Mutations in an antibody Fv modelled against an Anaerovibrio HPr domain

The starting design is an antibody Fv set against an HPr domain-containing protein from Anaerovibrio. All structures are computed, and every verdict on binding is a prediction from a modelled interface, not a measurement.

Target: MQELNLKVLNKPGLHARPAKELVKFNKGIESDVVIKFNGKSANIKSMMAVMALGAKQDAEVTVTIEGPDEADVAKAVTEMFANGFGFPDEL

Starting design: VH: QVQLVQSGAEVKKPGSSVKVSCKASGYEFDFYAIHWVRQAPGQGLEWIGVILPLNGKTAYNQKFKGRATITADKSTSTAYMELSSLRSEDTAVYYCARGVGYYITSSPFFEVWGQGTLVTVSS VL: QIQLTQSPSSLSASVGDRVTITCSASSSVRYIYWYQQKPGKAPKAWIYKTSNLESGVPSRFSGSGSGTDYTLTISSLQPEDFATYYCQQYSNYSLTFGGGTKVEIK

Structure prediction before any mutation:
């Protein structure tokens, strides 16, 4: 199992655009990825669950990753958060 | 909109090489793996290999290792597949396809495909 | 590397029929992915992670299975469903496709 502590950089937070990218990312991985914030948890397979976390800009989240590809997935998730999920206009 | 547009059909002689291009638009090219898949006439799909443009990391189907070379040009958002020492059995439609993940080891599902490039190898 | 055997290789069916396509792996896999392909077109993403329908795929399609045995089912065949269906797996940097199942009009 991998555990990451990551910061939400996007000005609108983990809103619909980043949440949709996480759902797309989940389609191509074997690991289970869960984001935890303020006592809530969201599996990235659910866009609604991710948005419901209420993680705004600068929120610090815990991401847990467990599966056969967890090391590679952890690297990719770190890059996704660092790059604003592919939305540089939101950084 | 996400698009992959491939170069045109090619006719090649046995023993030569072909280089097929795949120009991407509508997304962050560097962060999505590009796969190459071929389909011989009347046959099924066959995976050739993959590149992640961000770092140039590749993986190949062992059948094509040594003959296939997959590259990417980040400045033009274009991936390339070159196949050398061509034989008649290499006659196929060659597709590029985008994975849904940010790395090459876990992007097995191809949501976006190029239109295909027919490569005909005949003597 | 893991081989995928699809069965049948082709079938003829009428509109309204229930159609089942199988995909058997030579050793256990975690997930199977499905594509639909019509003549002269690139394949379309259809089902991911065994049972999840891609956006725009009609609810008459379903996927199931585990281990080595997987299925794609069409509960009531429609005219637009006549196509070739391919299964796919990924394991240890080895990506393979099944041989395809062609669904034809009877």
């Amino acid at each position: 199992m991998q555990e990451l502590n990551l910061k939400v950089l996007n000005k609108p937070g983990l809103h619909a655009r980043p949440a949709k990218e996480l759902v797309k990312f989940n389609k191509g991985i074997e690991s289970d990825v869960v984001i935890k914030f303020n006592g809530k948890s969201a599996n990235i397979k659910s866009m609604m669950a991710v948005m419901a976390l209420g993680a705004k800009q600068d929120a610090e989240v815990t991401v847990t990753i467990e599966g056969p590809d967890e090391a590679d997935v952890a690297k990719a998730v770190t890059e996704m958060f660092a790059n604003g999920f592919g939305f540089p206009d939101e950084l | 909109q996400v698009q992959l547009v491939q170069s045109g059909a090619e006719v090649k002689k046995p023993g030569s090489s072909v280089k097929v291009s795949c120009k991407a638009s509508g997304y962050e090219f560097d962060f999505y793996a590009i796969h190459w898949v071929r389909q011989a006439p009347g046959q099924g799909l066959e995976w050739i290999g993959v590149i992640l443009p961000l770092n140039g990391k590749t993986a190949y189907n062992q059948k094509f290792k040594g003959r296939a070379t997959i590259t990417a040009d980040k400045s033009t958002s274009t991936a390339y597949m070159e196949l050398s020492s061509l034989r008649s059995e290499d006659t196929a439609v060659y597709y590029c396809a985008r994975g849904v993940g940010y790395y090459i080891t876990s992007s097995p599902f191809f949501e976006v495909w190029g239109q295909g490039t027919l490569v005909t190898v005949s003597s | 590397q893991i081989q995928l055997t699809q069965s049948p290789s082709s079938l003829s069916a009428s509109v309204g029929d229930r159609v089942t396509i199988t995909c058997s792996a030579s050793s256990s896999v975690r997930y199977i992915y499905w594509y639909q392909q019509k003549p002269g077109k690139a394949p379309k993403a259809w089902i991911y992670k065994t049972s999840n329908l891609e956006s725009g795929v009609p609810s008459r399609f379903s996927g199931s299975g585990s281990g080595t045995d997987y299925t794609l089912t069409i509960s009531s065949l429609q005219p637009e469903d006549f196509a070739t269906y391919y299964c796919q797996q990924y394991s240890n940097y080895s990506l393979t496709f099944g041989g395809g199942t062609k669904v034809e009009i009877k």

Binder residues carry H: for the heavy chain or L: for the light chain, and residues without a prefix belong to the target. Numbering is sequential along each chain and follows no antibody scheme.

CDR-H3 lies against the target's helices, with H:Tyr102 on Met80 and H:Tyr103 among Phe25, Ile29, Asp72 and Ala76. The light chain meets the stretch from Asn26 to Glu30, where a helix runs into a loop. There Lys27 rests against L:Tyr48 and forms salt bridges with H:Glu111 and L:Glu54.

The first variant is H:Y103W/L:Y31H/L:K49T. Along with H:Tyr103 on the helices, it replaces L:Tyr31, which lies against Glu30, and L:Lys49, which hydrogen bonds to the Asn26 side chain and the backbone of Asn26 and Ile29. The combination is predicted to be neutral, and the starting design stays. The pose shifts, with H:Trp103 keeping Phe25 but reaching toward Glu79, Met80 and Phe85, while L:His31 only grazes Glu30 and L:Thr49 has no lasting contact. New interactions, including a salt bridge from H:Lys57 to Asp72, may offset the losses.

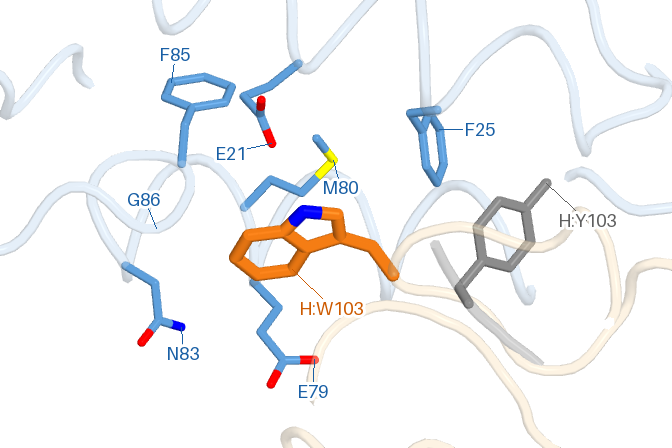
H:Y103W near Phe25, Met80 and Phe85, with the old binder laid onto the new pose, the old side chain gray, the new one orange and target residues blue. The close-ups each come from a single predicted structure, whose polar contacts are dashed; the text counts only contacts that most of the models share.

L:K49F changes only the CDR-L2 lysine that bonds to Asn26 and Ile29. The modelled interface deteriorates sharply, and the binder cannot be placed reliably. Phenylalanine has no side-chain donor, so it probably suits the backbone carbonyls at this helix end poorly.

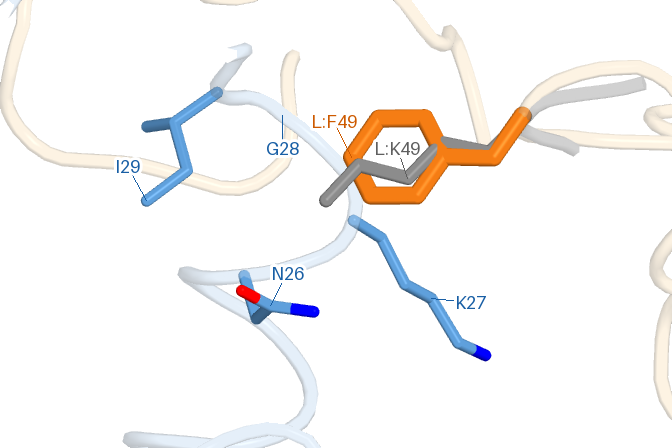
L:K49F beside target residues Asn26 to Ile29.

L:K49Y offers the same polar site a tyrosine. This is computed to be strongly unfavorable, again without a dependable pose. The hydroxyl does not rescue the ring, which suggests that bulk or lost charge also matters.

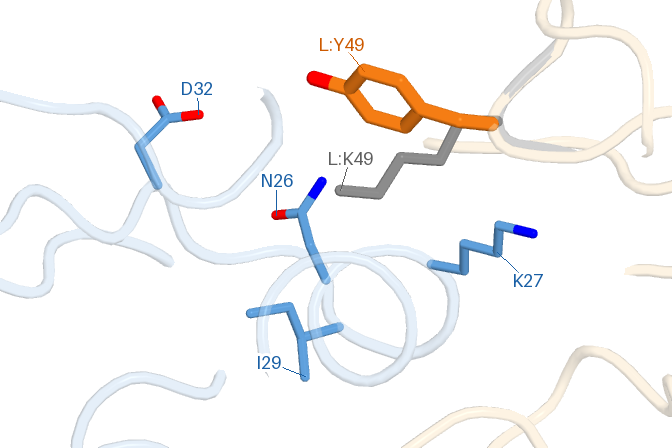
L:K49Y laid onto the earlier design's pose, near Asn26, Lys27, Ile29 and Asp32.

H:Y103L replaces the CDR-H3 tyrosine that touches Phe25, Ile29, Asp72 and Ala76. The modelled interface improves greatly, and this becomes the best design so far. Leucine keeps those partners except Ile29. Elsewhere H:Val100 gains contact with Phe25, H:Tyr102 with Glu79 and H:Phe109 with Lys27, although L:Lys49 loses its bond to the Asn26 side chain. A smaller hydrophobic residue seems to let the whole loop settle against the helices.

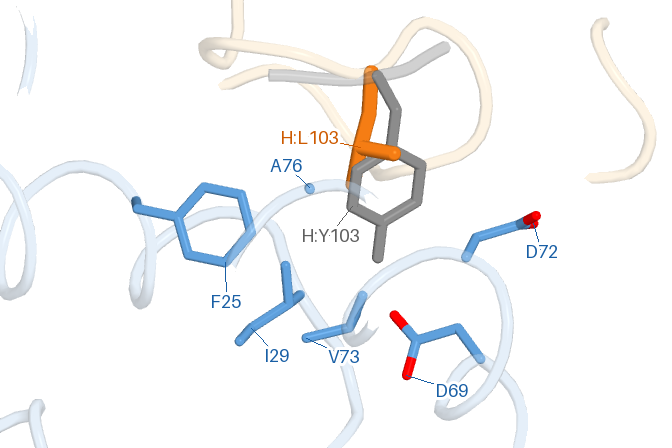
H:Y103L among Phe25, Ile29, Asp72 and Ala76.

With H:Leu103 carried forward, H:P108G removes a proline that has no persistent target contact. The predicted effect is neutral, and the mutation is not kept. Glycine brushes Gly28, L:Arg30 gains a salt bridge to Asp32, and L:Lys49 regains the Asn26 side chain. Loss of the backbone hydrogen bond between H:Ser107 and Gly28 may cancel these gains.

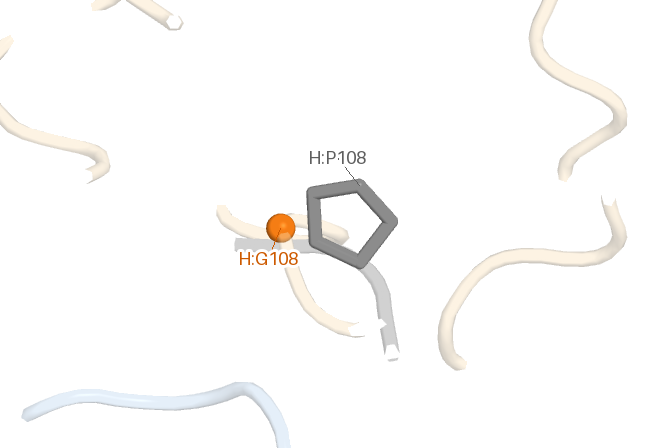
H:P108G, with no target residue near enough to be drawn.

H:E28P alters a CDR-H1 glutamate lying against Gly86 and Pro88. The modelled interface is essentially unchanged, so glutamate stays. Proline still touches Gly86, and the charge appears to matter little here.

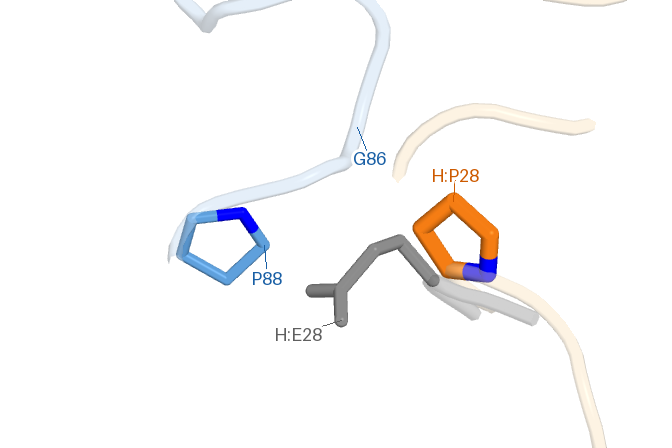
H:E28P next to Gly86 and Pro88.

H:F31D/H:R98S/L:Y31D replaces a phenylalanine on Asn83 and Gly86, an arginine near the like-charged Lys24, and the tyrosine on Glu30. Together they are predicted to be highly deleterious, and no trustworthy pose emerges. Losing aromatic packing and putting an acid beside Glu30 could outweigh any relief of repulsion at Lys24, but the effects cannot be separated.

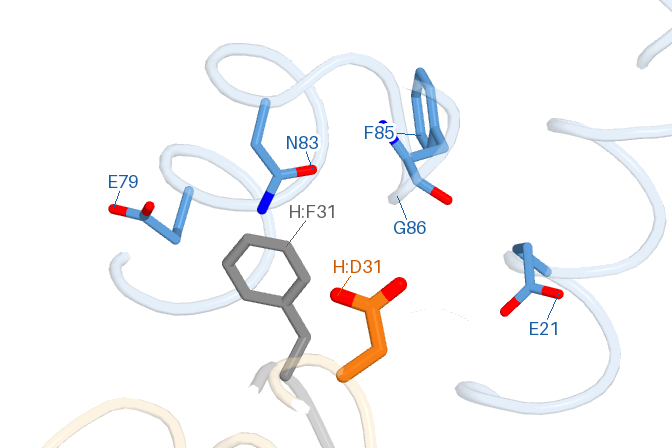
H:F31D laid onto the earlier design's pose, near Glu21, Glu79, Asn83 and Gly86.

L:Y48R mutates the framework tyrosine that rests against Lys27. The result is computed to be very unfavorable. The pose is too uncertain to read contacts from, though a positive charge beside the target's lysine is a plausible liability.

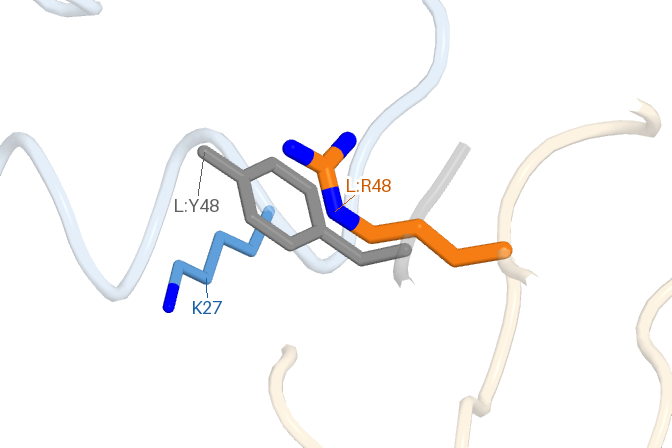
L:Y48R beside Lys27.

L:Y48L puts an aliphatic side chain in place of the same ring on Lys27. The modelled interface deteriorates markedly. Leucine still touches Lys27, so the contacts do not explain the drop. A flat ring may support the lysine's long chain better than a branched group does.

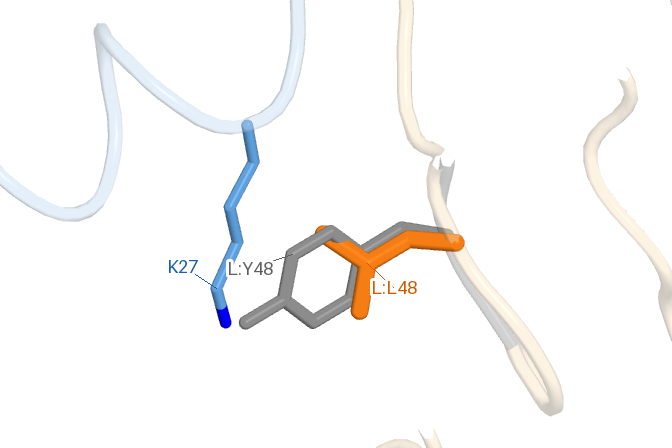
L:Y48L beside Lys27.

L:Y48Q exchanges that tyrosine on Lys27 for an uncharged amide. The prediction is strongly deleterious. Glutamine keeps the contact, but CDR-H3 loses packing on Phe25 and Ile29 and its backbone bond to Gly28, while the light chain gains contacts with Glu30 and Asp32. The tyrosine may therefore help to position both chains.

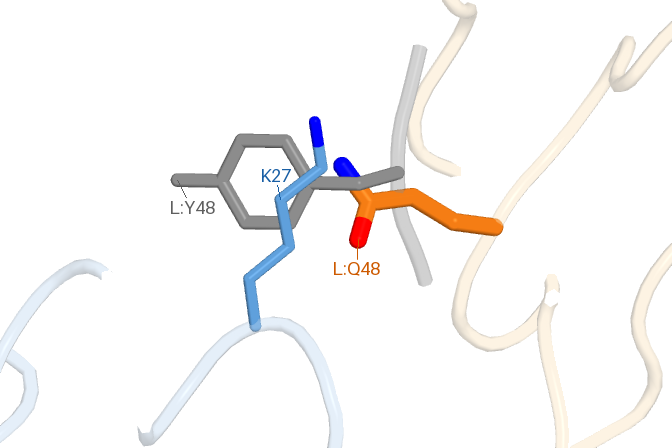
L:Y48Q beside Lys27.

H:F31T/H:G101I/H:Y102L changes the phenylalanine on Asn83 and Gly86, a glycine that skims Phe25, and the tyrosine across Ala76, Glu79 and Met80. A large deterioration of the modelled interface follows. H:Ile101 gains packing on Phe25 and Met80 and H:Leu102 keeps the tyrosine's partners, but H:Thr31 hardly reaches Asn83 and H:Ser106 leaves Ile29. Lost aromatic surface or a strained loop could be responsible.

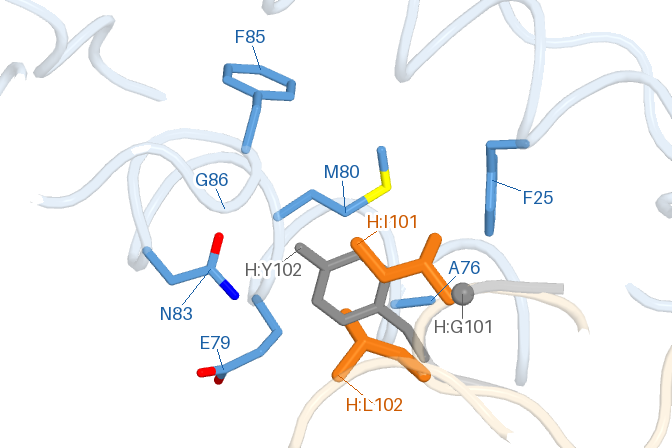
H:G101I and H:Y102L facing Phe25, Ala76, Glu79 and Met80.

H:S107Q/L:Y33Q/L:Y48D acts around the helix end, where H:Ser107 bonds to the Gly28 backbone, L:Tyr33 bonds to the Lys27 backbone and L:Tyr48 lies against Lys27. It is computed to be severely unfavorable. None of the new residues holds a contact, and H:Phe109 also comes off Lys27. The likely cost is the dismantled site around that lysine, which new polar contacts with Gly28 and Glu30 do not repay.

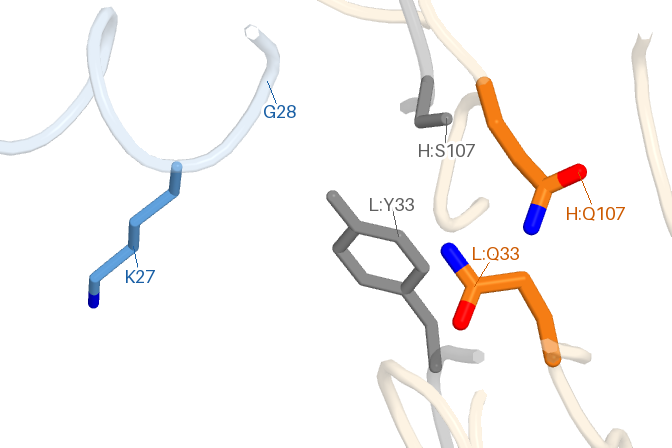
L:Y33Q and H:S107Q near Lys27 and Gly28.

H:F109W enlarges another ring that touches Lys27. The mutation is predicted to be deleterious. Tryptophan keeps the same contact, leaving no evident cause, although the larger ring may fit less comfortably.

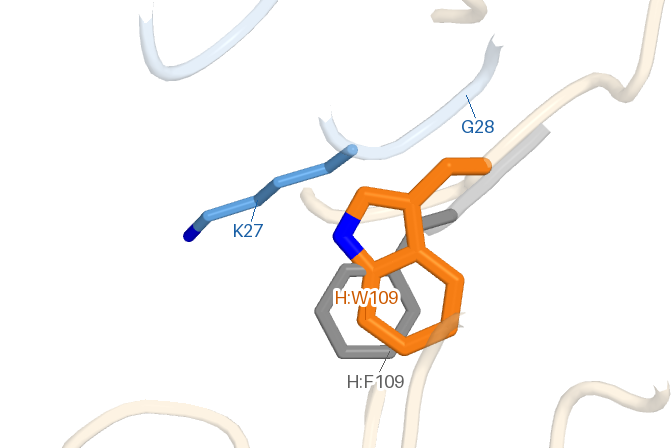
H:F109W near Lys27 and Gly28.

H:T105R/H:S106G/H:P108G replaces a threonine that hydrogen bonds to Asp72, a serine against Ile29, and the proline with no regular partner. The modelled interface improves, and all three mutations join H:Y103L in the best design so far. H:Arg105 and H:Gly108 only graze Asp72 and Gly28, respectively, and H:Gly106 has no stable contact. L:Arg30 gains the Asp32 salt bridge and L:Lys49 the bond to the Asn26 side chain, while H:Glu28 leaves Gly86. Those gains also came with the neutral H:P108G, so they do not fully explain the result. Added loop flexibility or a positive charge near Asp72 may contribute.

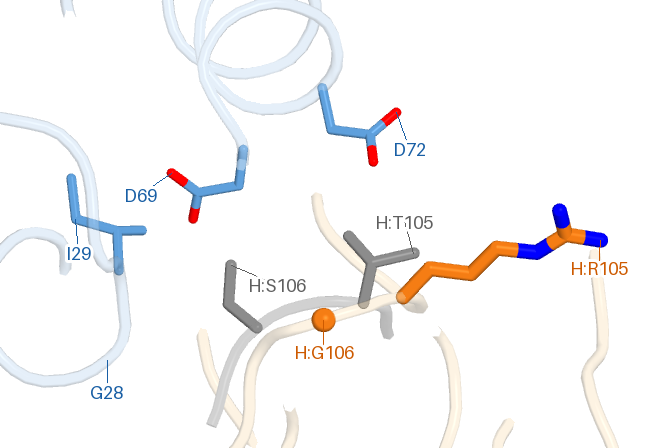
H:T105R and H:S106G near Gly28, Ile29, Asp69 and Asp72.

On this background, H:S107L/H:E111Y/L:R30N changes a serine now just touching Gly28, the glutamate paired with Lys27, and the arginine that engages Glu30, Asp32 and Pro68. The set is predicted to be very deleterious. H:Leu107 makes only glancing contact, H:Tyr111 lies against Lys24, and L:Asn30 keeps only Glu30. Losing the salt bridges to Lys27 and Asp32 probably costs more than a new one from H:Arg105 to Asp72 returns.

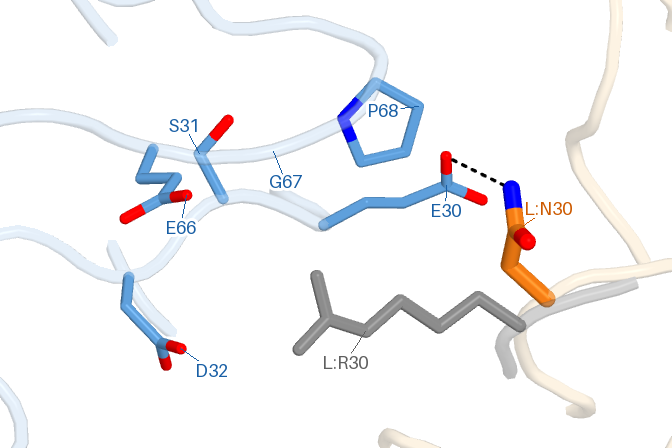
L:R30N near Glu30, Asp32 and Pro68.

H:Y102F removes the hydroxyl from the ring on Ala76, Glu79 and Met80. The change is computed to be neutral, and tyrosine is retained. Phenylalanine keeps these contacts and adds Asn83 and Phe85, suggesting that the ring does the work and the hydroxyl is dispensable.

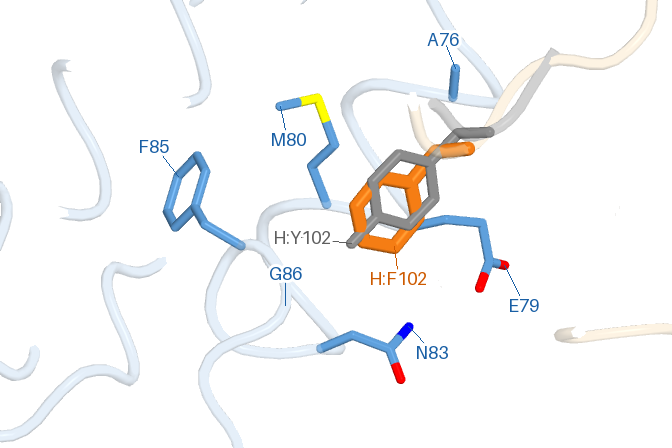
H:Y102F against Ala76, Glu79, Met80, Asn83 and Phe85.

H:L103W/L:Y48D/L:K49H replaces the leucine on Phe25, Asp72 and Ala76, the tyrosine on Lys27, and the lysine bonded to Asn26 and Ile29. The modelled interface deteriorates steeply. H:Trp103 finds no consistent partner, although L:Asp48 still touches Lys27 and L:His49 bonds to the nearby target backbone. Single mutations have shown all three positions to be sensitive, so any of them could contribute.

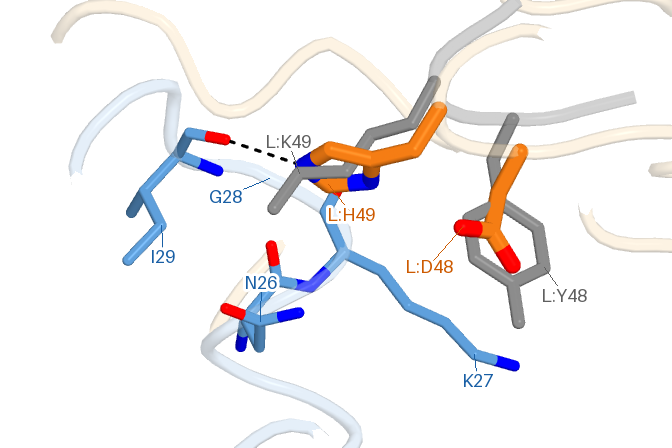
L:Y48D and L:K49H along target residues Asn26 to Ile29.

H:G108Y puts a large ring on the glycine that brushes Gly28. It is computed to be highly unfavorable. Tyrosine itself scarcely touches Gly28, while CDR-H3 contacts rearrange and H:Phe31 loses Asn83 and Gly86. Since proline and glycine are both tolerated here, bulk probably displaces the heavy chain.

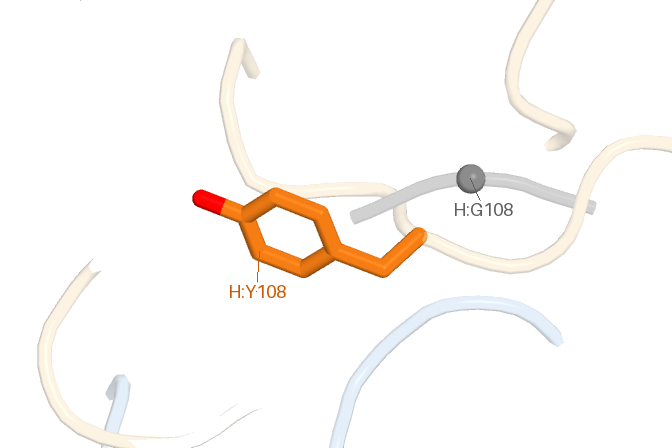
H:G108Y, with no target residue within drawing range.

The best design overall is H:Y103L/H:T105R/H:S106G/H:P108G. Its interface is modelled with confidence and is predicted to be far more favorable than the starting one.

Final design: VH: QVQLVQSGAEVKKPGSSVKVSCKASGYEFDFYAIHWVRQAPGQGLEWIGVILPLNGKTAYNQKFKGRATITADKSTSTAYMELSSLRSEDTAVYYCARGVGYLIRGSGFFEVWGQGTLVTVSS VL: QIQLTQSPSSLSASVGDRVTITCSASSSVRYIYWYQQKPGKAPKAWIYKTSNLESGVPSRFSGSGSGTDYTLTISSLQPEDFATYYCQQYSNYSLTFGGGTKVEIK

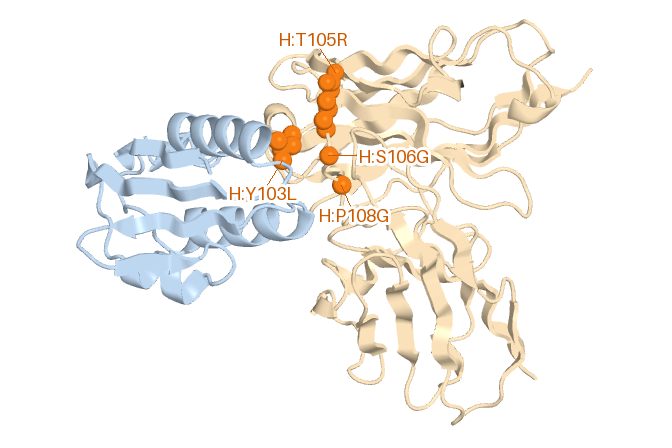
The final complex, with the target pale blue, the binder pale orange and side chains that differ from the start as orange spheres.

The predictions favor a binder that surrounds Lys27 and bonds to the target backbone around it. That means aromatic packing from L:Tyr48 and H:Phe109, acidic partners at H:Glu111 and L:Glu54, and hydrogen bonds from L:Lys49, L:Tyr33 and L:Tyr90, with L:Arg30 reaching Glu30 and Asp32. Single mutations support L:Tyr48, L:Lys49 and H:Phe109, while the others rest on contacts or combined changes.

On the helices, the models prefer a compact hydrophobic residue, H:Leu103, beside tyrosine or phenylalanine at H:102. They also favor H:Arg105, H:Gly106 and H:Gly108 as a set. They argue against replacing L:Tyr48, placing phenylalanine or tyrosine at L:49, adding bulk at H:108 or H:109, and combinations that strip away H:Phe31 or the salt bridges to Lys27 and Asp32.